Design review of a nanobody against a KEOPS Pcc1-like subunit

A glutamate on a helix stood out at this site, approached by both CDR1 and CDR2 of the starting nanobody. It belonged to the target, the KEOPS complex Pcc1-like subunit from Candidatus Bathyarchaeota archaeon. All structures and binding outcomes here were predicted by computation, and none was measured.

Target sequence: MERVDPSGPVYAEITIDLPGDLADVMEGSLAPEVERPTSERSQVEVVAGEGKLVIRIKASDVAALRAAVNSYLRWVGAILDVVGSIE

Starting nanobody sequence: QVQLQESGGGLVQAGGSLRLSCAASGTTSSISRAGWYRQAPGKEREFVATIRRSGYTKYADSVKGRFTISRDNAKNTVYLQMNSLKPEDTAVYYCAVPDISESGFGNEFPYWGQGTQVTVSS

Numbering ran sequentially along each chain, without an antibody scheme. The glutamate, E35, shared the helical part of the site with the acidic D24 and E27 and the nonpolar A31 and P32, while E45 lay on a strand. The binder met the acids with R33 in CDR1 and R52 and R53 in CDR2, and rested F105 of CDR3 against the strands. Every swap was made in the binder, and each mutant was compared with the baseline, the best design up to that point.

Mutant 1. Scoring of I100R with G104Y placed the pair level with the baseline in predicted binding. In CDR3, I100 had grazed target V47 and R56, whereas the arginine found no lasting partner. Y104 only brushed target E45 and R56, and binder R53 lost its hydrogen bond to the backbone of target A48. Neither swap was kept.

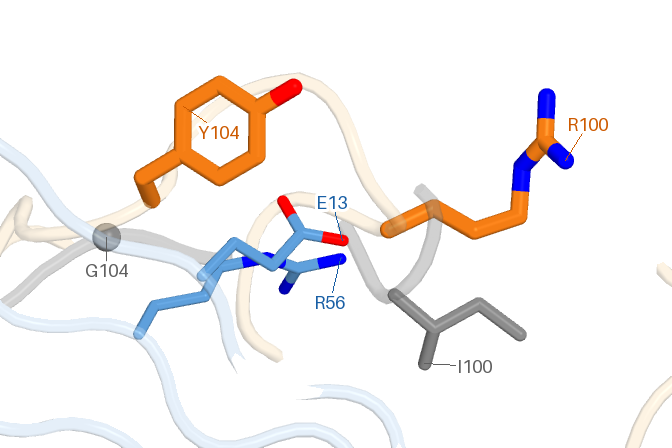
I100R and G104Y near target E13 and R56, with the old binder laid onto the new pose, old side chains in gray, new ones in orange and target residues in blue. Each close-up shows one of several predicted models, with close polar atoms joined by dashes; the text counts only contacts that most of the models share.

Mutant 2. In terms of predicted binding, Y56F was a step backward from the baseline. This CDR2 tyrosine had lain against target A31, P32 and E35, and without its hydroxyl the binder could not be placed reliably. No hydrogen bond had been seen for that hydroxyl, so the contacts did not explain the loss. The tyrosine stayed.

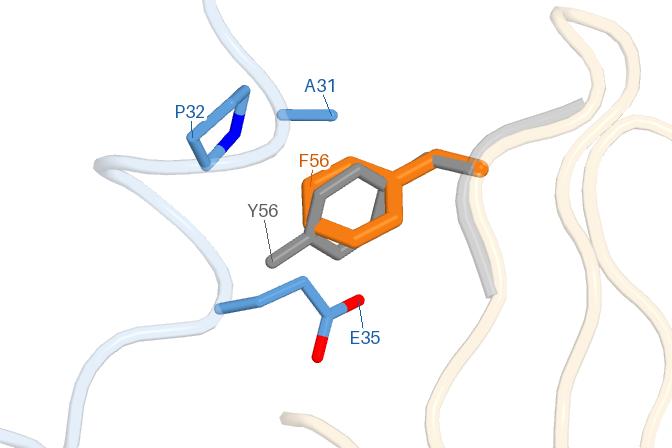
Y56F laid onto the earlier design's pose, beside target A31, P32 and E35.

Mutant 3. The computed effect of S29N on binding was neutral. The CDR1 serine had no persistent contact, and the asparagine only skimmed target E50 in a loop. Elsewhere, binder I100 settled against target G49, while binder K58 lost its hydrogen bond to the backbone of target E35. The swap was set aside.

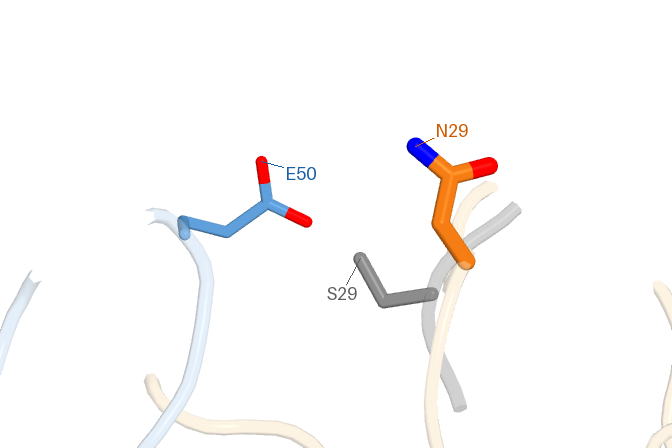
S29N beside target E50.

Mutant 4. The R33Y mutant was set against the baseline, and its predicted binding was inferior. R33 had formed salt bridges from CDR1 to target E35 and E45, and the tyrosine version yielded no dependable pose. A neutral ring could not replace those charge pairs, which suggested that this baseline relied on a positive charge near the two acids. R33 was retained.

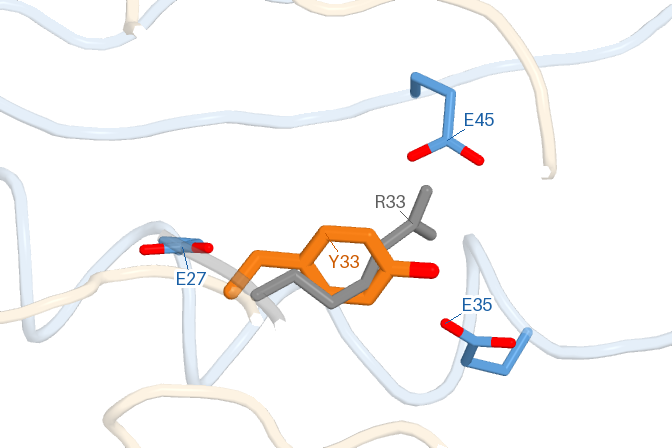
R33Y with target E27, E35 and E45.

Mutant 5. For Y56L with K58G, predicted binding deteriorated sharply relative to the baseline. The swaps removed the CDR2 ring that covered target A31, P32 and E35, along with the lysine that bonded to the E35 backbone, and no trustworthy pose remained. Poorer packing and a more flexible backbone were both plausible causes, but neither swap could be blamed alone. Both were dropped.

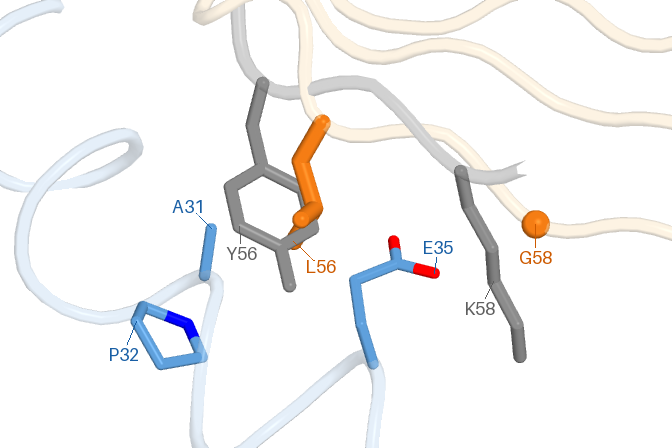
Y56L and K58G with target A31, P32 and E35.

Mutant 6. Scoring of R53Y put its predicted binding below the baseline. From CDR2, the arginine had made a salt bridge with target D24 and a hydrogen bond to the backbone of target A48, linking helix and strand. The mutant's pose was uncertain, so a poor fit of the bulky phenol between those partners was only an inference. The baseline stood.

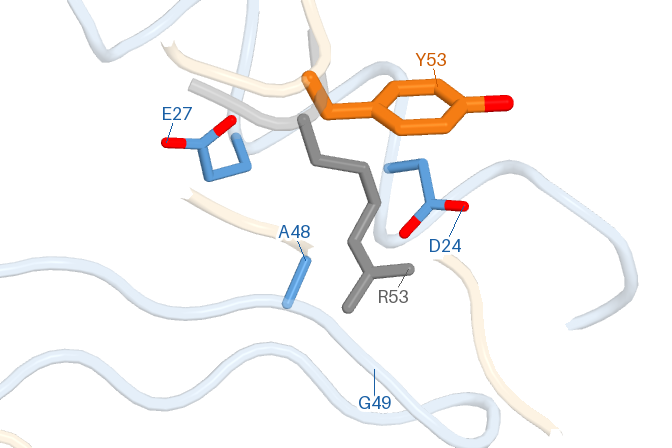
R53Y among target D24, E27, A48 and G49.

Mutant 7. In terms of modelled binding, P98K was an improvement over the baseline. The CDR3 proline had made no stable contact, whereas the lysine formed a salt bridge with target E45. Pairing an unused position with an acid probably drove the gain, although removing proline might also have freed the loop. Binder S54 engaged target E27 more fully and binder I100 leaned on target G49, while binder R53 gave up its bond to the target A48 backbone. This mutant became the baseline.

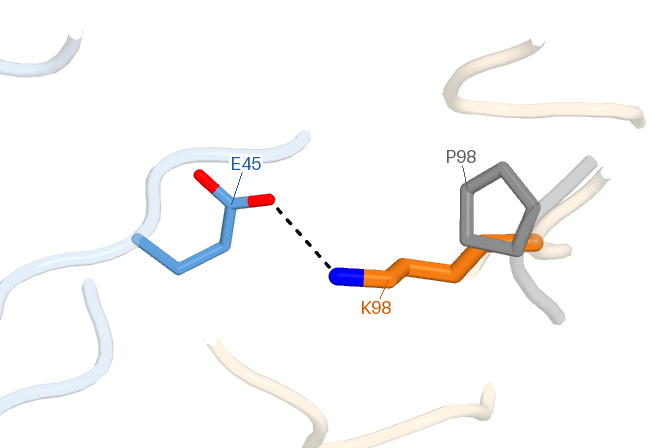
P98K beside target E45.

Mutant 8. The predicted effect of Y56F, now made alongside K98, was neutral. Phenylalanine covered target A31, P32 and E35 as tyrosine had, although binder K58 no longer lay against E35. The ring therefore seemed sufficient here, unlike in mutant 2, perhaps because the added salt bridge steadied the complex. The baseline kept its tyrosine.

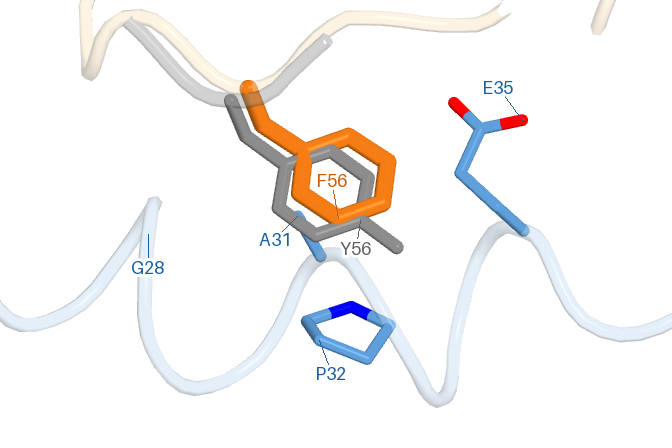
Y56F with target G28, A31, P32 and E35.

Mutant 9. The mutant carrying R52Y and S101Q was compared with the baseline, and its computed binding was superior. In CDR2, R52 had formed salt bridges with target E27, E35 and E45 and bonded to the V46 backbone. Y52 instead nestled against target E27, A31 and E35 and hydrogen-bonded to E35. In CDR3, S101 had grazed target R56, and Q101 lightly touched both R56 and E50. Binder S32 and R53 also gained contacts with target A48. A ring with a polar tip plausibly suited this partly nonpolar, partly acidic helix, but the swaps were never separated, so the credit belonged to the pair. Both were carried forward.

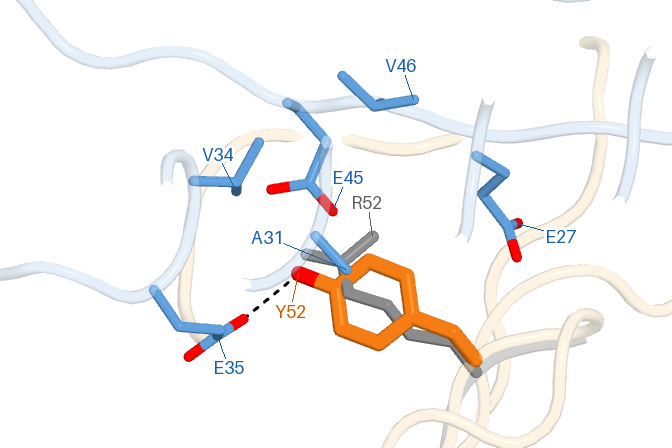
R52Y with target E27, A31, E35, E45 and V46.

Mutant 10. With R53H, predicted binding improved relative to the baseline. Histidine exchanged the salt bridge to target D24 for a hydrogen bond, kept the backbone bond to target E27, and lay against target G49 as well as A48. Its compact ring may have fitted between helix and strand better than arginine or the earlier tyrosine. Neighbouring binder S54 now pressed against target D24 and E27, while binder R33 lost its salt bridges to target E35 and E45. H53 joined the baseline.

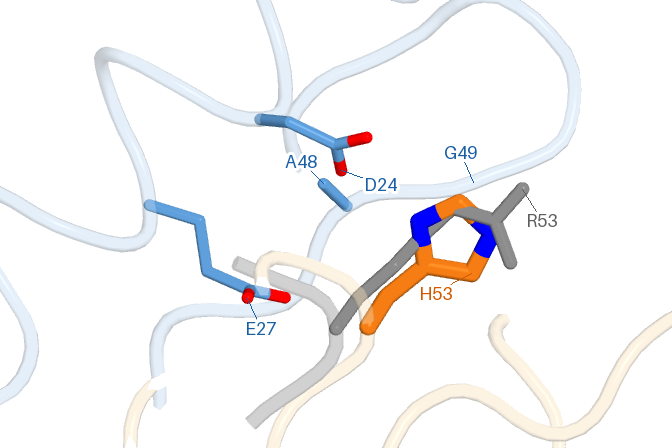
R53H among target D24, E27, A48 and G49.

Mutant 11. Scoring of K58N left it level with the baseline in expected binding. The CDR2 lysine had rested on target E35, forming a salt bridge and a hydrogen bond to its backbone. Asparagine still touched and hydrogen-bonded to E35, which suggested that a polar contact served here without the charge. The swap was not adopted.

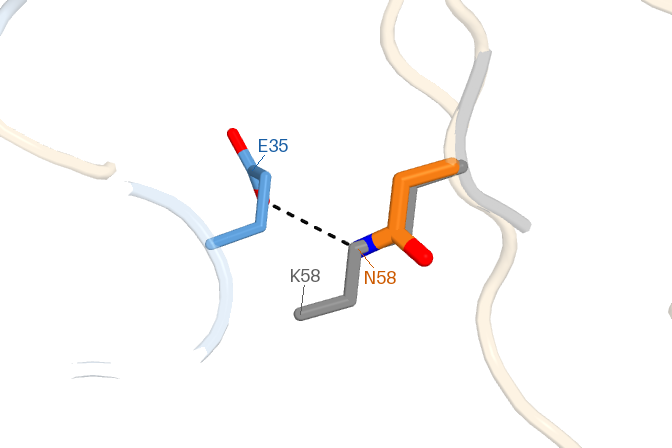
K58N beside target E35.

Mutant 12. In terms of predicted binding, N107D was neither a gain nor a loss. Neither side chain at this CDR3 position held a contact with the target, which probably let the extra negative charge pass without cost. Binder Q101 gained a hydrogen bond to target E50, and binder H53 slipped off target G49. N107 remained.

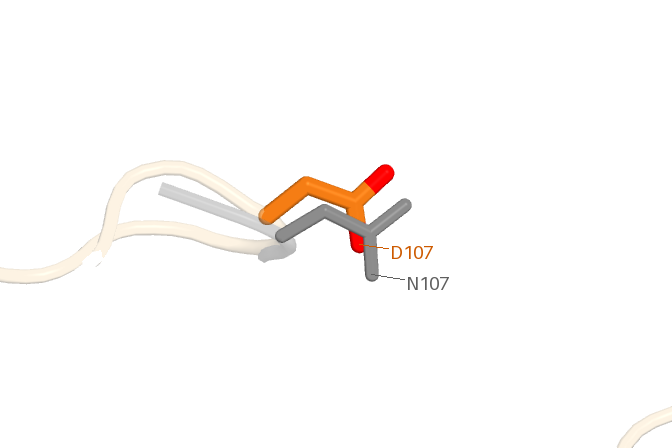
N107D, with no target residue close enough to be drawn.

Mutant 13. The modelled effect of T28S on binding was neutral. This CDR1 position had no sustained contact before or after, so the missing methyl group apparently mattered little. The baseline was unchanged.

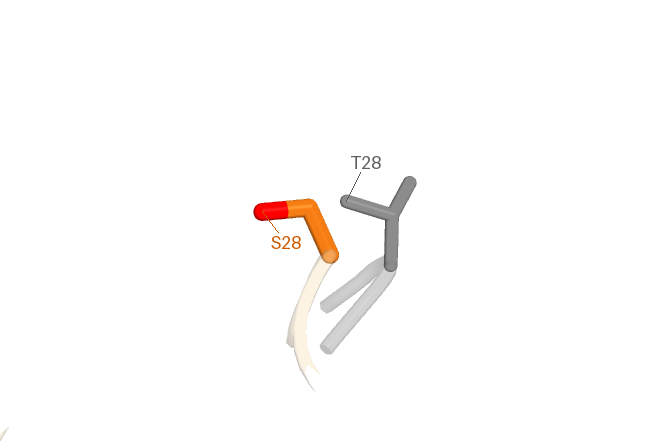
T28S, with no target residue near enough to appear.

Mutant 14. The mutant with Y52R and Q101S was weighed against the baseline, and its predicted binding was inferior. R52 regained salt bridges to target E35 and E45, as did binder R33, but the ring's packing against target A31 and E35 disappeared. S101 merely brushed target R56, and the binder's G104 backbone lost its hydrogen bond to target E45. Restored salt bridges were thus not enough to offset the other changes. This reversal supported the pair from mutant 9, again without separating it, and Y52 and Q101 stayed.

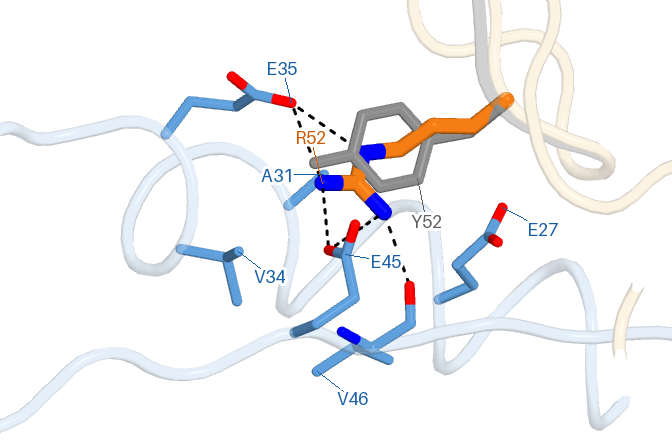
Y52R with target E27, A31, E35, E45 and V46.

Mutant 15. For Y56E, computed binding deteriorated greatly relative to the baseline. Tyrosine had covered target A31 and P32, whereas glutamate made only glancing contact with target G28. Binder Y52 also lost its packing against target E35, and binder S54 a hydrogen bond to target E27. The likely cost came from uncovering a nonpolar patch while placing a negative charge among acids, and new salt bridges from binder R33 did not rescue it. The swap was discarded.

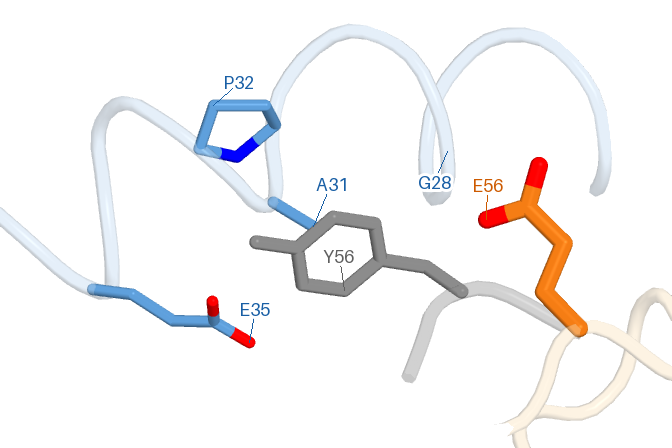
Y56E with target G28, A31, P32 and E35.

Mutant 16. Scoring of T28S with K58N placed the combination even with the baseline in predicted binding. S28 still had no steady partner, and N58 again replaced the lysine's salt bridge with a neutral polar contact to target E35. Two individually neutral swaps stayed neutral together, and neither was kept.

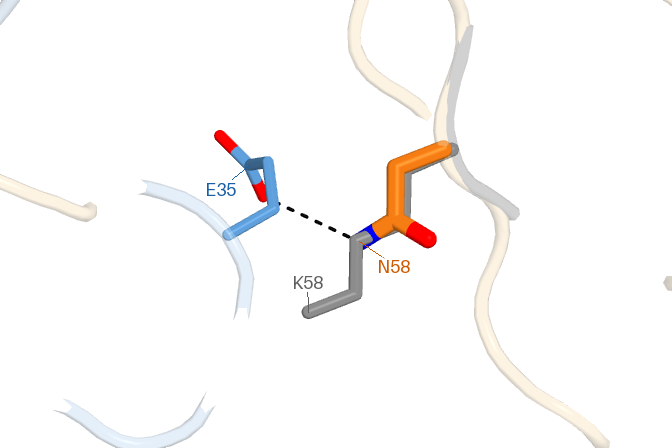
K58N next to target E35.

Mutant 17. In terms of expected binding, G104N was a step back from the baseline. The CDR3 glycine had hydrogen-bonded through its backbone to target E45, which the asparagine scarcely reached. New contacts from binder R33 to target E35 and binder F105 to target Y11 did not compensate. A side chain probably hindered the close backbone approach. Tyrosine had been tolerated here in mutant 1, but with another swap and before that bond had formed. G104 was retained.

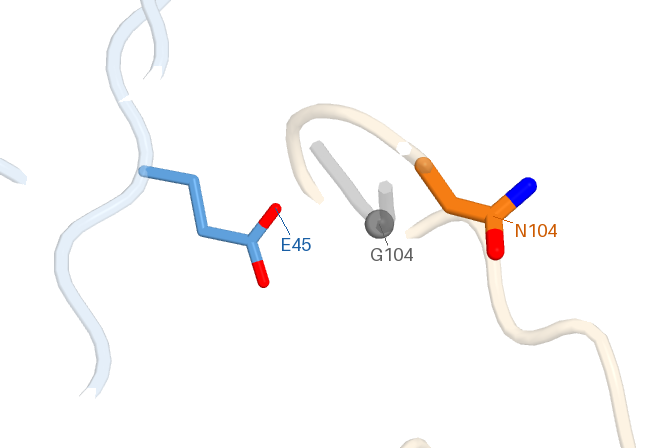
G104N beside target E45.

The best design overall was mutant 10, which carried R52Y, R53H, P98K and S101Q. Its predicted binding was far better than that of the starting nanobody, and its interface was modelled with confidence.

Final sequence: QVQLQESGGGLVQAGGSLRLSCAASGTTSSISRAGWYRQAPGKEREFVATIYHSGYTKYADSVKGRFTISRDNAKNTVYLQMNSLKPEDTAVYYCAVKDIQESGFGNEFPYWGQGTQVTVSS

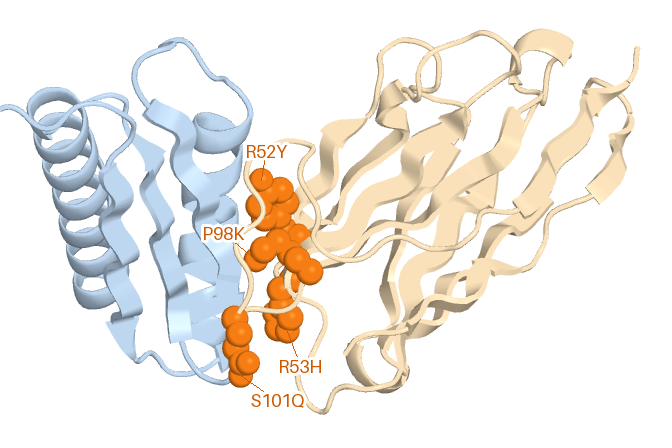
The whole final complex, with the target in pale blue, the binder in pale orange and the side chains that differ from the start as orange spheres.

On the target's helix, the predictions favored aromatic packing edged with hydrogen bonds from CDR2. Binder position 56 called for a ring over target A31 and P32, with tyrosine more dependable than phenylalanine. Binder Y52, tested only together with Q101, combined packing with a bond to target E35. The compact, polar H53 and S54 of the binder met target D24 and E27, and either lysine or asparagine served at binder position 58.

Along the strands, the predictions favored lysine at binder position 98 and glycine at 104, both engaging target E45. Binder I100 and F105 supplied nonpolar packing, although F105 was never varied and I100 only in an early pair. The changes to avoid were an acid at binder position 56, loss of that ring together with the lysine at 58, tyrosine at 33 or 53 as tested in the starting design, and a side chain at 104 once its backbone bond had formed. Acidic as the site was, the predictions favored a well-placed positive charge amid close packing over simply adding salt bridges.